User: The target is a bacterial addiction module toxin of the RelE/StbE family.

Target sequence: MVHPPCIGYEIIFSDEAKKALKKLDDQIISKIFKKTKQLRSEQACALNIKKLKSKNNLYRLRVGDYRIIYSIEHAKVIIYIIDIGHRRDIYNKMDRRLKLMSL

Starting nanobody: QVQLVESGGGLVQAGGSLRLSCAASRRPYSIELMAWFRQAPGKEREFVAKIRLRDGKTTYGDSVKGRFTISRDNAEYLVYLQMDSLKPEDTAVYYCAATNVDLKLNNEEVYAYWGQGTQVTVSS

The two are predicted to dock like this:
């Protein structure tokens, strides 16, 4: 288990993640919401999660051909959905996001 | 954390009316949509109606269109469901729900916040 279940955490979507969701088919949207909600429960142990090598507290959840990039913000008790994208594109988007977050 | 509290449920005769209310507690994060769902015994939860808080745009499930009206009070984050011409098949627990994502999809999965529900019983 890459991290423990985030029991009681709120799931918050970034503006970028909201934009990505609006471009997807309804079936994919439903599956993404079902899987992201599982991050808040004991069902998280069945999820395909990877800790990203980049800066702190970044994780990737796999849902079919799609990847959900998120952070866990323990002080705020939230799961922050940073971006959503197809597996072919998501790492380029992640590199761009890292540049925007760099100091 | 958002809490939703429904009220206004009860027992009513067929052909009658009820008005449900949903109040949202303190909101640290914006809410885009508020909606009503219902669940009859032994059935899956069904979409009833939704309203977009910023402009009041409404959407209705086919089974209630023309009989139910969703409305809002912007100042208080209050949402109402006026239920007219009630039928026995409208008997269900009615749930208020909210989400911070404005999507066309009416599935319960996209709603993050849920009330505990209020019982509506329509007798023949």
């Amino acid at each position: 288990m890459v991290h423990p279940p985030c029991i009681g955490y709120e799931i918050i979507f970034s503006d970028e993640a909201k934009k990505a969701l609006k471009k997807l088919d309804d079936q994919i949207i439903s599956k993404i919401f079902k899987k992201t909600k599982q991050l808040r429960s004991e069902q998280a142990c069945a999820l395909n999660i990877k800790k990203l090598k980049s800066k702190n507290n970044l994780y990737r959840l796999r849902v079919g051909d799609y990847r959900i990039i998120y952070s866990i913000e323990h002080a705020k008790v939230i799961i922050y959905i940073i971006d959503i994208g197809h597996r072919r594109d998501i790492y380029n988007k992640m590199d761009r996001r890292l540049k925007l977050m760099s100091l | 954390q958002v809490q939703l509290v429904e009220s206004g449920g009860g027992l009513v005769q067929a052909g009658g009316s009820l008005r449900l209310s949903c109040a949202a507690s303190r909101r640290p994060y914006s809410i885009e949509l508020m909606a009503w769902f219902r669940q009859a015994p032994g059935k899956e939860r069904e979409f009833v109606a939704k309203i977009r808080l910023r402009d009041g745009k409404t959407t209705y499930g086919d089974s209630v269109k023309g009989r139910f009206t969703i409305s809002r009070d912007n100042a208080e984050y209050l949402v109402y469901l006026q239920m007219d011409s009630l039928k026995p098949e409208d008997t269900a627990v009615y749930y208020c729900a909210a989400t911070n994502v404005d999507l066309k999809l009416n599935n319960e999965e996209v709603y993050a916040y849920w009330g505990q529900g209020t019982q509506v019983t329509v007798s023949s």

Model: All structures and shifts in binding described here are computed predictions, not measurements.

User: Numbering each chain sequentially, what does L to R at position 105, in the binder's CDR3, do?

Model: The modelled interface deteriorates sharply. L105 rests against the target's helical D26 and I29. Arginine forms a salt bridge with D26 but leaves I29, suggesting that nonpolar contact matters more here than pairing charges. The starting design remains the incumbent, the best so far.

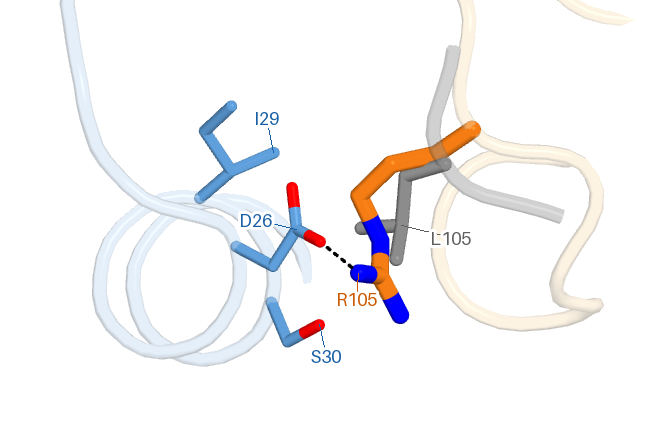
L to R at position 105 beside target D26, I29 and S30, with the old side chain gray, the new one orange and target residues blue. In every panel, a dashed line is a polar contact in that particular model; the text counts only contacts that most of the models share.

User: What about Y to R at position 113, also in CDR3?

Model: This is predicted to be neutral. Y113 lies against E10, on a target strand, and hydrogen-bonds to it. Arginine keeps the contact and substitutes a salt bridge, apparently an even trade. The incumbent stays.

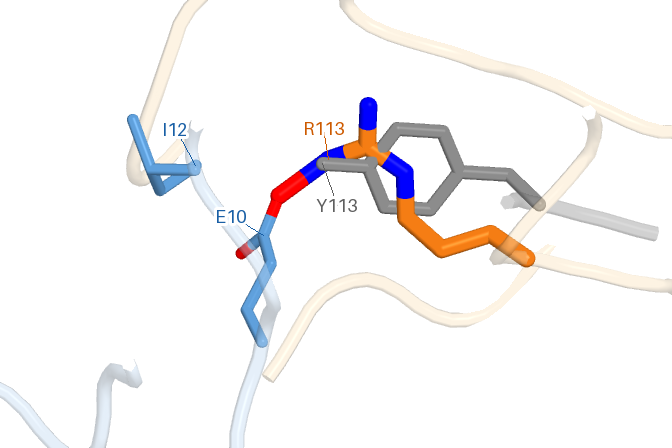
Y to R at position 113, with target E10 and I12.

User: And V to G at position 110 in that loop?

Model: The variant is predicted to bind far worse and is dropped. V110 sits against the target's helical F33. Glycine removes that nonpolar side chain and may loosen the loop, but the variant cannot be placed reliably, so the explanation is tentative.

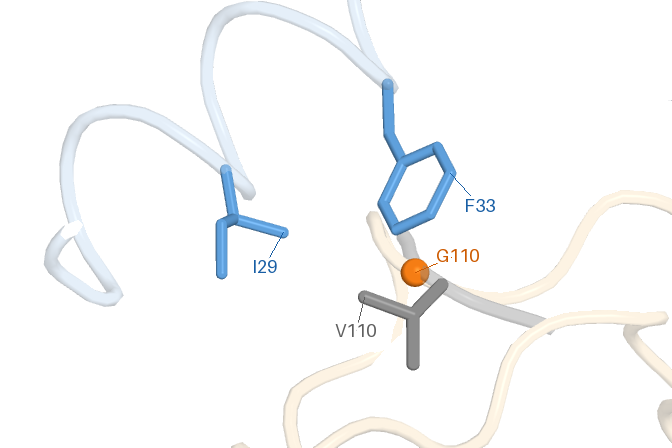
V to G at position 110, with target I29 and F33.

User: How does N to S at position 100, in CDR3, fare?

Model: The modelled interface improves greatly, and this variant becomes the incumbent. N100 makes a backbone hydrogen bond to target K18, whereas serine bonds to the backbone of I11, on the target strand. Binder Q1 now reaches target G8, and binder V2 and Y29 gain interactions with E10, though some contacts elsewhere disappear. The smaller side chain may let the nanobody settle better along the strand.

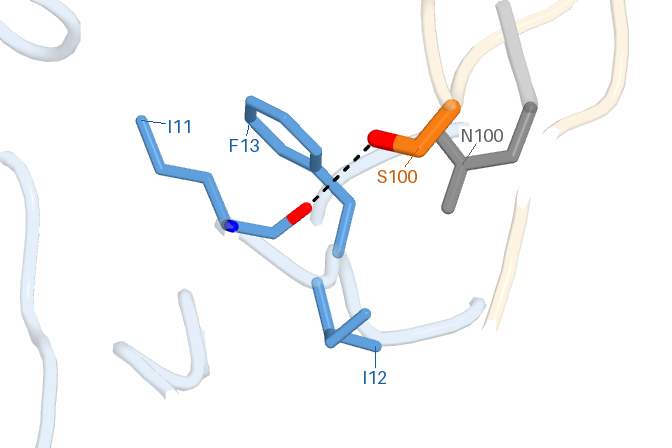
N to S at position 100, with target I11, I12 and F13.

User: From there, what happens with Y to L at position 111 in CDR3?

Model: It is predicted to diminish binding severely, so tyrosine stays. Both residues make a backbone hydrogen bond to target K37, although neighbouring binder A112 loses touch with K37. That hardly explains so large an effect; the ring might support the loop's shape.

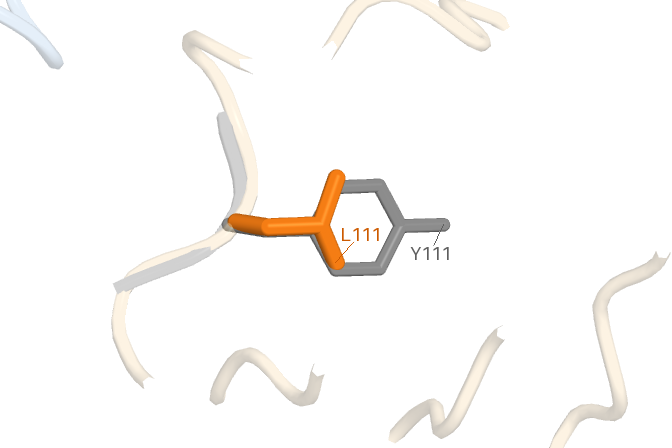
Y to L at position 111, with no target residue near enough to be drawn.

User: What of L to I at position 105?

Model: Predicted binding is essentially unchanged. Isoleucine meets target D26 and I29 just as leucine does, so either branched nonpolar side chain seems to serve. The incumbent keeps leucine.

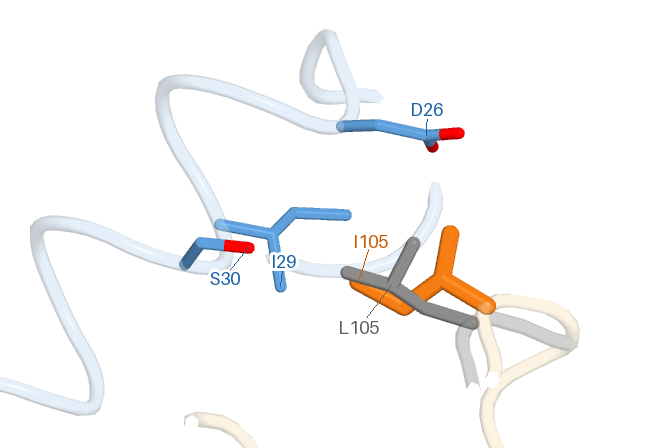
L to I at position 105, with target D26, I29 and S30.

User: And E to Y at position 109, in CDR3?

Model: The change is predicted to be deleterious and is not kept. Tyrosine preserves glutamate's backbone hydrogen bond to target K37 and adds contact with target S30 and K34, so the contacts do not account for the decline. Perhaps a negative charge suits this lysine-rich helix better.

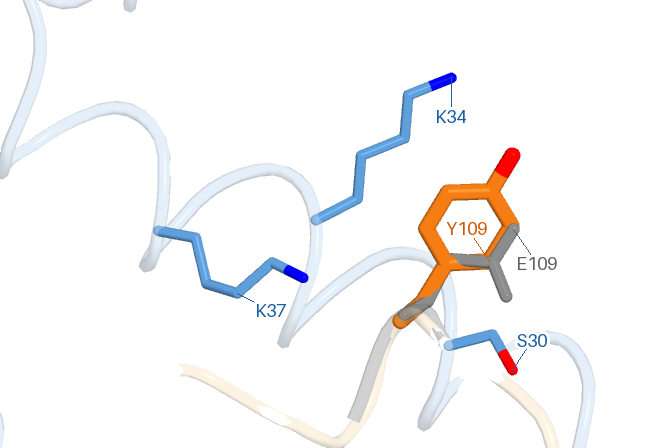
E to Y at position 109, with target S30, K34 and K37.

User: What does Y to R at position 113 do with S100 in place?

Model: Now the variant is predicted to bind much worse. In this incumbent, Y113 lies against target E10 and R40 and hydrogen-bonds to the I11 backbone. Arginine forms a salt bridge with E10, but gives up the I11 bond and brings positive charge near R40. Binder Q1, V2 and Y29 also lose the interactions gained with S100. A change tolerated earlier seems to disrupt this newer arrangement, so tyrosine stays.

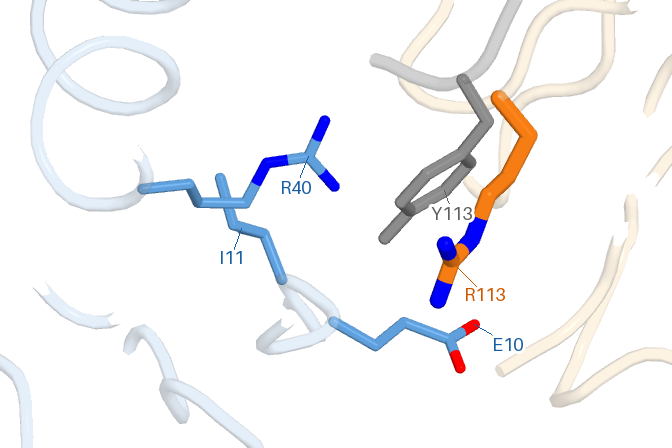
Y to R at position 113, with target E10, I11 and R40.

User: How about Y to D at position 111?

Model: It is predicted to be strongly deleterious, leaving the incumbent in place. No trustworthy binding arrangement emerges, so the fate of the backbone bond to target K37 is unknown. Together with the leucine variant, this hints that the aromatic ring matters.

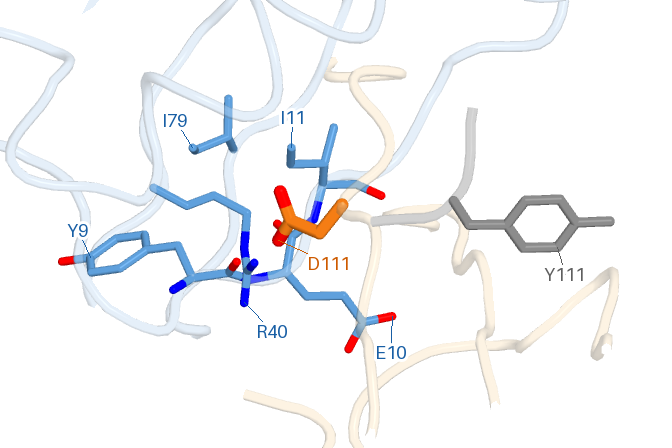
Y to D at position 111, laid onto the earlier design's pose, with target Y9, E10, I11, R40 and I79.

User: What follows from A to D at position 112, in CDR3?

Model: The modelled interface deteriorates, and alanine is retained. A112 touches target K37 and makes a backbone hydrogen bond to R40. Aspartate keeps that bond but lies against F33 instead, probably an awkward setting for a charge. Hydrogen bonds from binder S100 to target I11 and from binder N107 to target S30 also vanish.

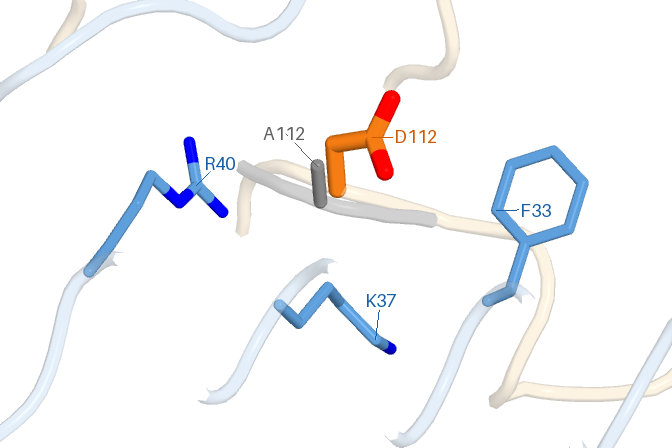
A to D at position 112, with target F33, K37 and R40.

User: And S to G at position 100?

Model: The predicted effect is neutral, so serine stays. Glycine loses the hydrogen bond to the target's I11 backbone and only grazes K18. This suggests that serine's advantage over asparagine owes more to small size than to that bond.

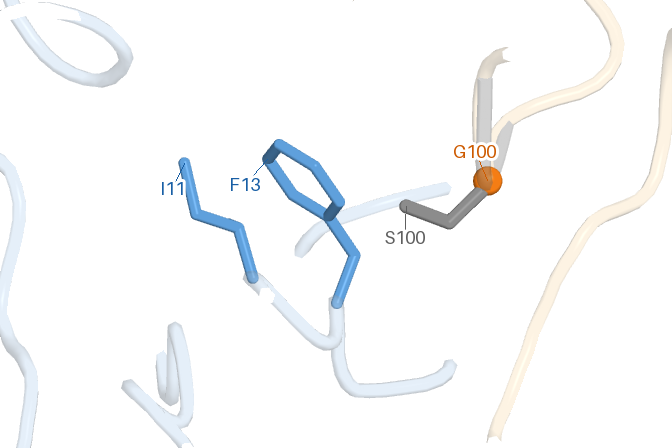
S to G at position 100, with target I11 and F13.

User: What does L to E at position 105 bring?

Model: It is predicted to diminish binding greatly and is discarded. Glutamate gives up leucine's contact with target I29 and puts a negative charge beside D26. Binder E109 gains a salt bridge with target K37, evidently too little to compensate. Since both charges fare badly at 105, losing I29 is a plausible common cause.

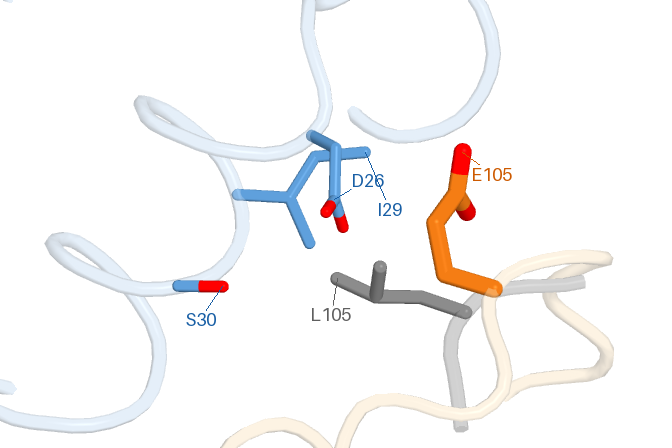
L to E at position 105, with target D26, I29 and S30.

User: How does S to D at position 100 compare?

Model: This variant is predicted to bind far worse than the incumbent, which stands. Aspartate trades serine's bond to target I11 for a backbone hydrogen bond to K18, as the similarly sized asparagine had. The gains of binder Q1, V2 and Y29 at target G8 and E10 disappear, again suggesting limited room.

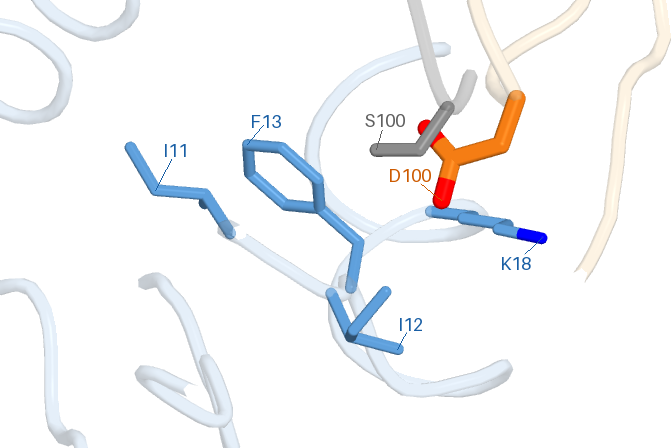
S to D at position 100, with target I11, I12, F13 and K18.

User: What about E to N at position 32, in CDR1?

Model: The modelled interface deteriorates markedly, so glutamate is kept. E32 forms a salt bridge with the target's helical K18, which the shorter, uncharged asparagine scarcely reaches. Binder Q1, V2 and S30 also lose interactions with target G8 and E10, so the bridge may help position the whole nanobody.

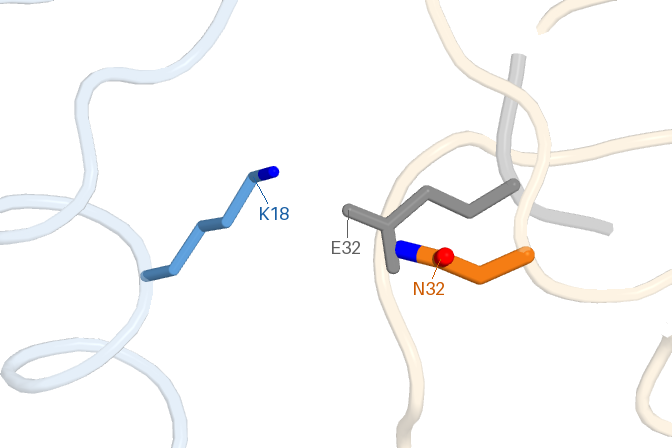
E to N at position 32, with target K18.

User: And A to L at position 112?

Model: This is predicted to boost binding, making the variant the incumbent. Leucine keeps alanine's contact with target K37 and extends to I11 and F33, though the backbone bond to R40 is no longer seen. It probably fills a nonpolar space between strand and helix, which would also explain why aspartate is unwelcome.

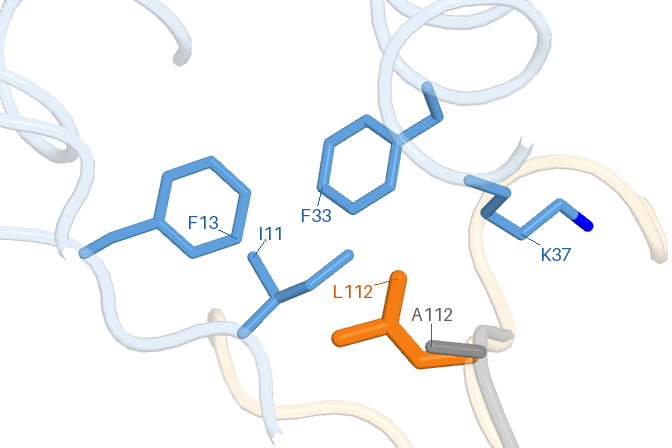
A to L at position 112, with target I11, F13, F33 and K37.

User: What does N to D at position 107, in CDR3, do?

Model: It is predicted to be neutral, and asparagine stays. Both residues hydrogen-bond to target S30, which apparently accepts either partner. Binder E109 picks up contact with target K34, without a clear benefit.

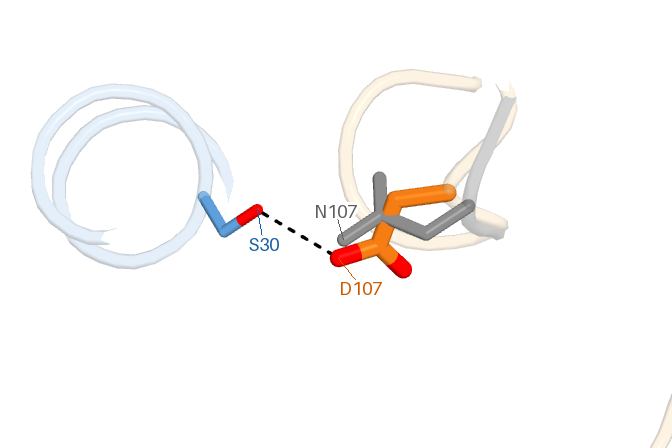
N to D at position 107, with target S30.

User: Which design comes out best, and what does this target want?

Model: The best carries N to S at position 100 and A to L at position 112. It is predicted to bind far better than the start, with a confidently modelled interface.

Final sequence: QVQLVESGGGLVQAGGSLRLSCAASRRPYSIELMAWFRQAPGKEREFVAKIRLRDGKTTYGDSVKGRFTISRDNAEYLVYLQMDSLKPEDTAVYYCAATSVDLKLNNEEVYLYWGQGTQVTVSS

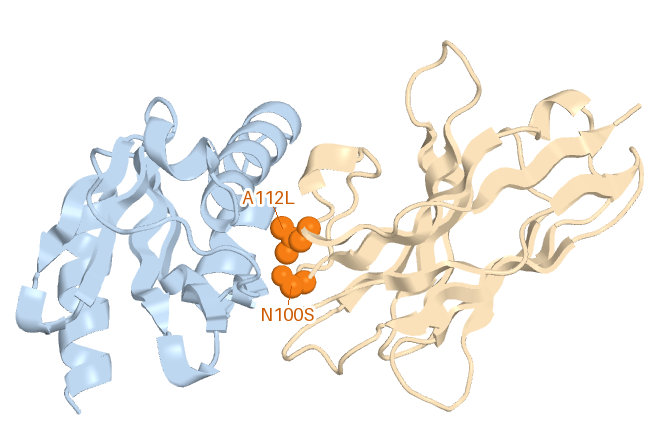
The final complex, with the target pale blue, the binder pale orange and the side chains that differ from the start as orange spheres.

The predictions favor nonpolar CDR3 side chains against the target's helical face: leucine or isoleucine at 105 for I29, valine at 110 for F33, and leucine at 112 between I11, F33 and K37. Binder V101 and L103 also touch F33, but no variant tests them.

Along the target strand, they favor serine or glycine at binder position 100, with tyrosine at 113 alongside S100. They also favor glutamate at 32 to pair with target K18, glutamate over tyrosine at 109, and tyrosine at 111, while 107 takes asparagine or aspartate.

They argue against charge at 105, aspartate at 111 or 112, leucine at 111, glycine at 110, asparagine or aspartate at 100, asparagine at 32, and arginine at 113 once S100 is present.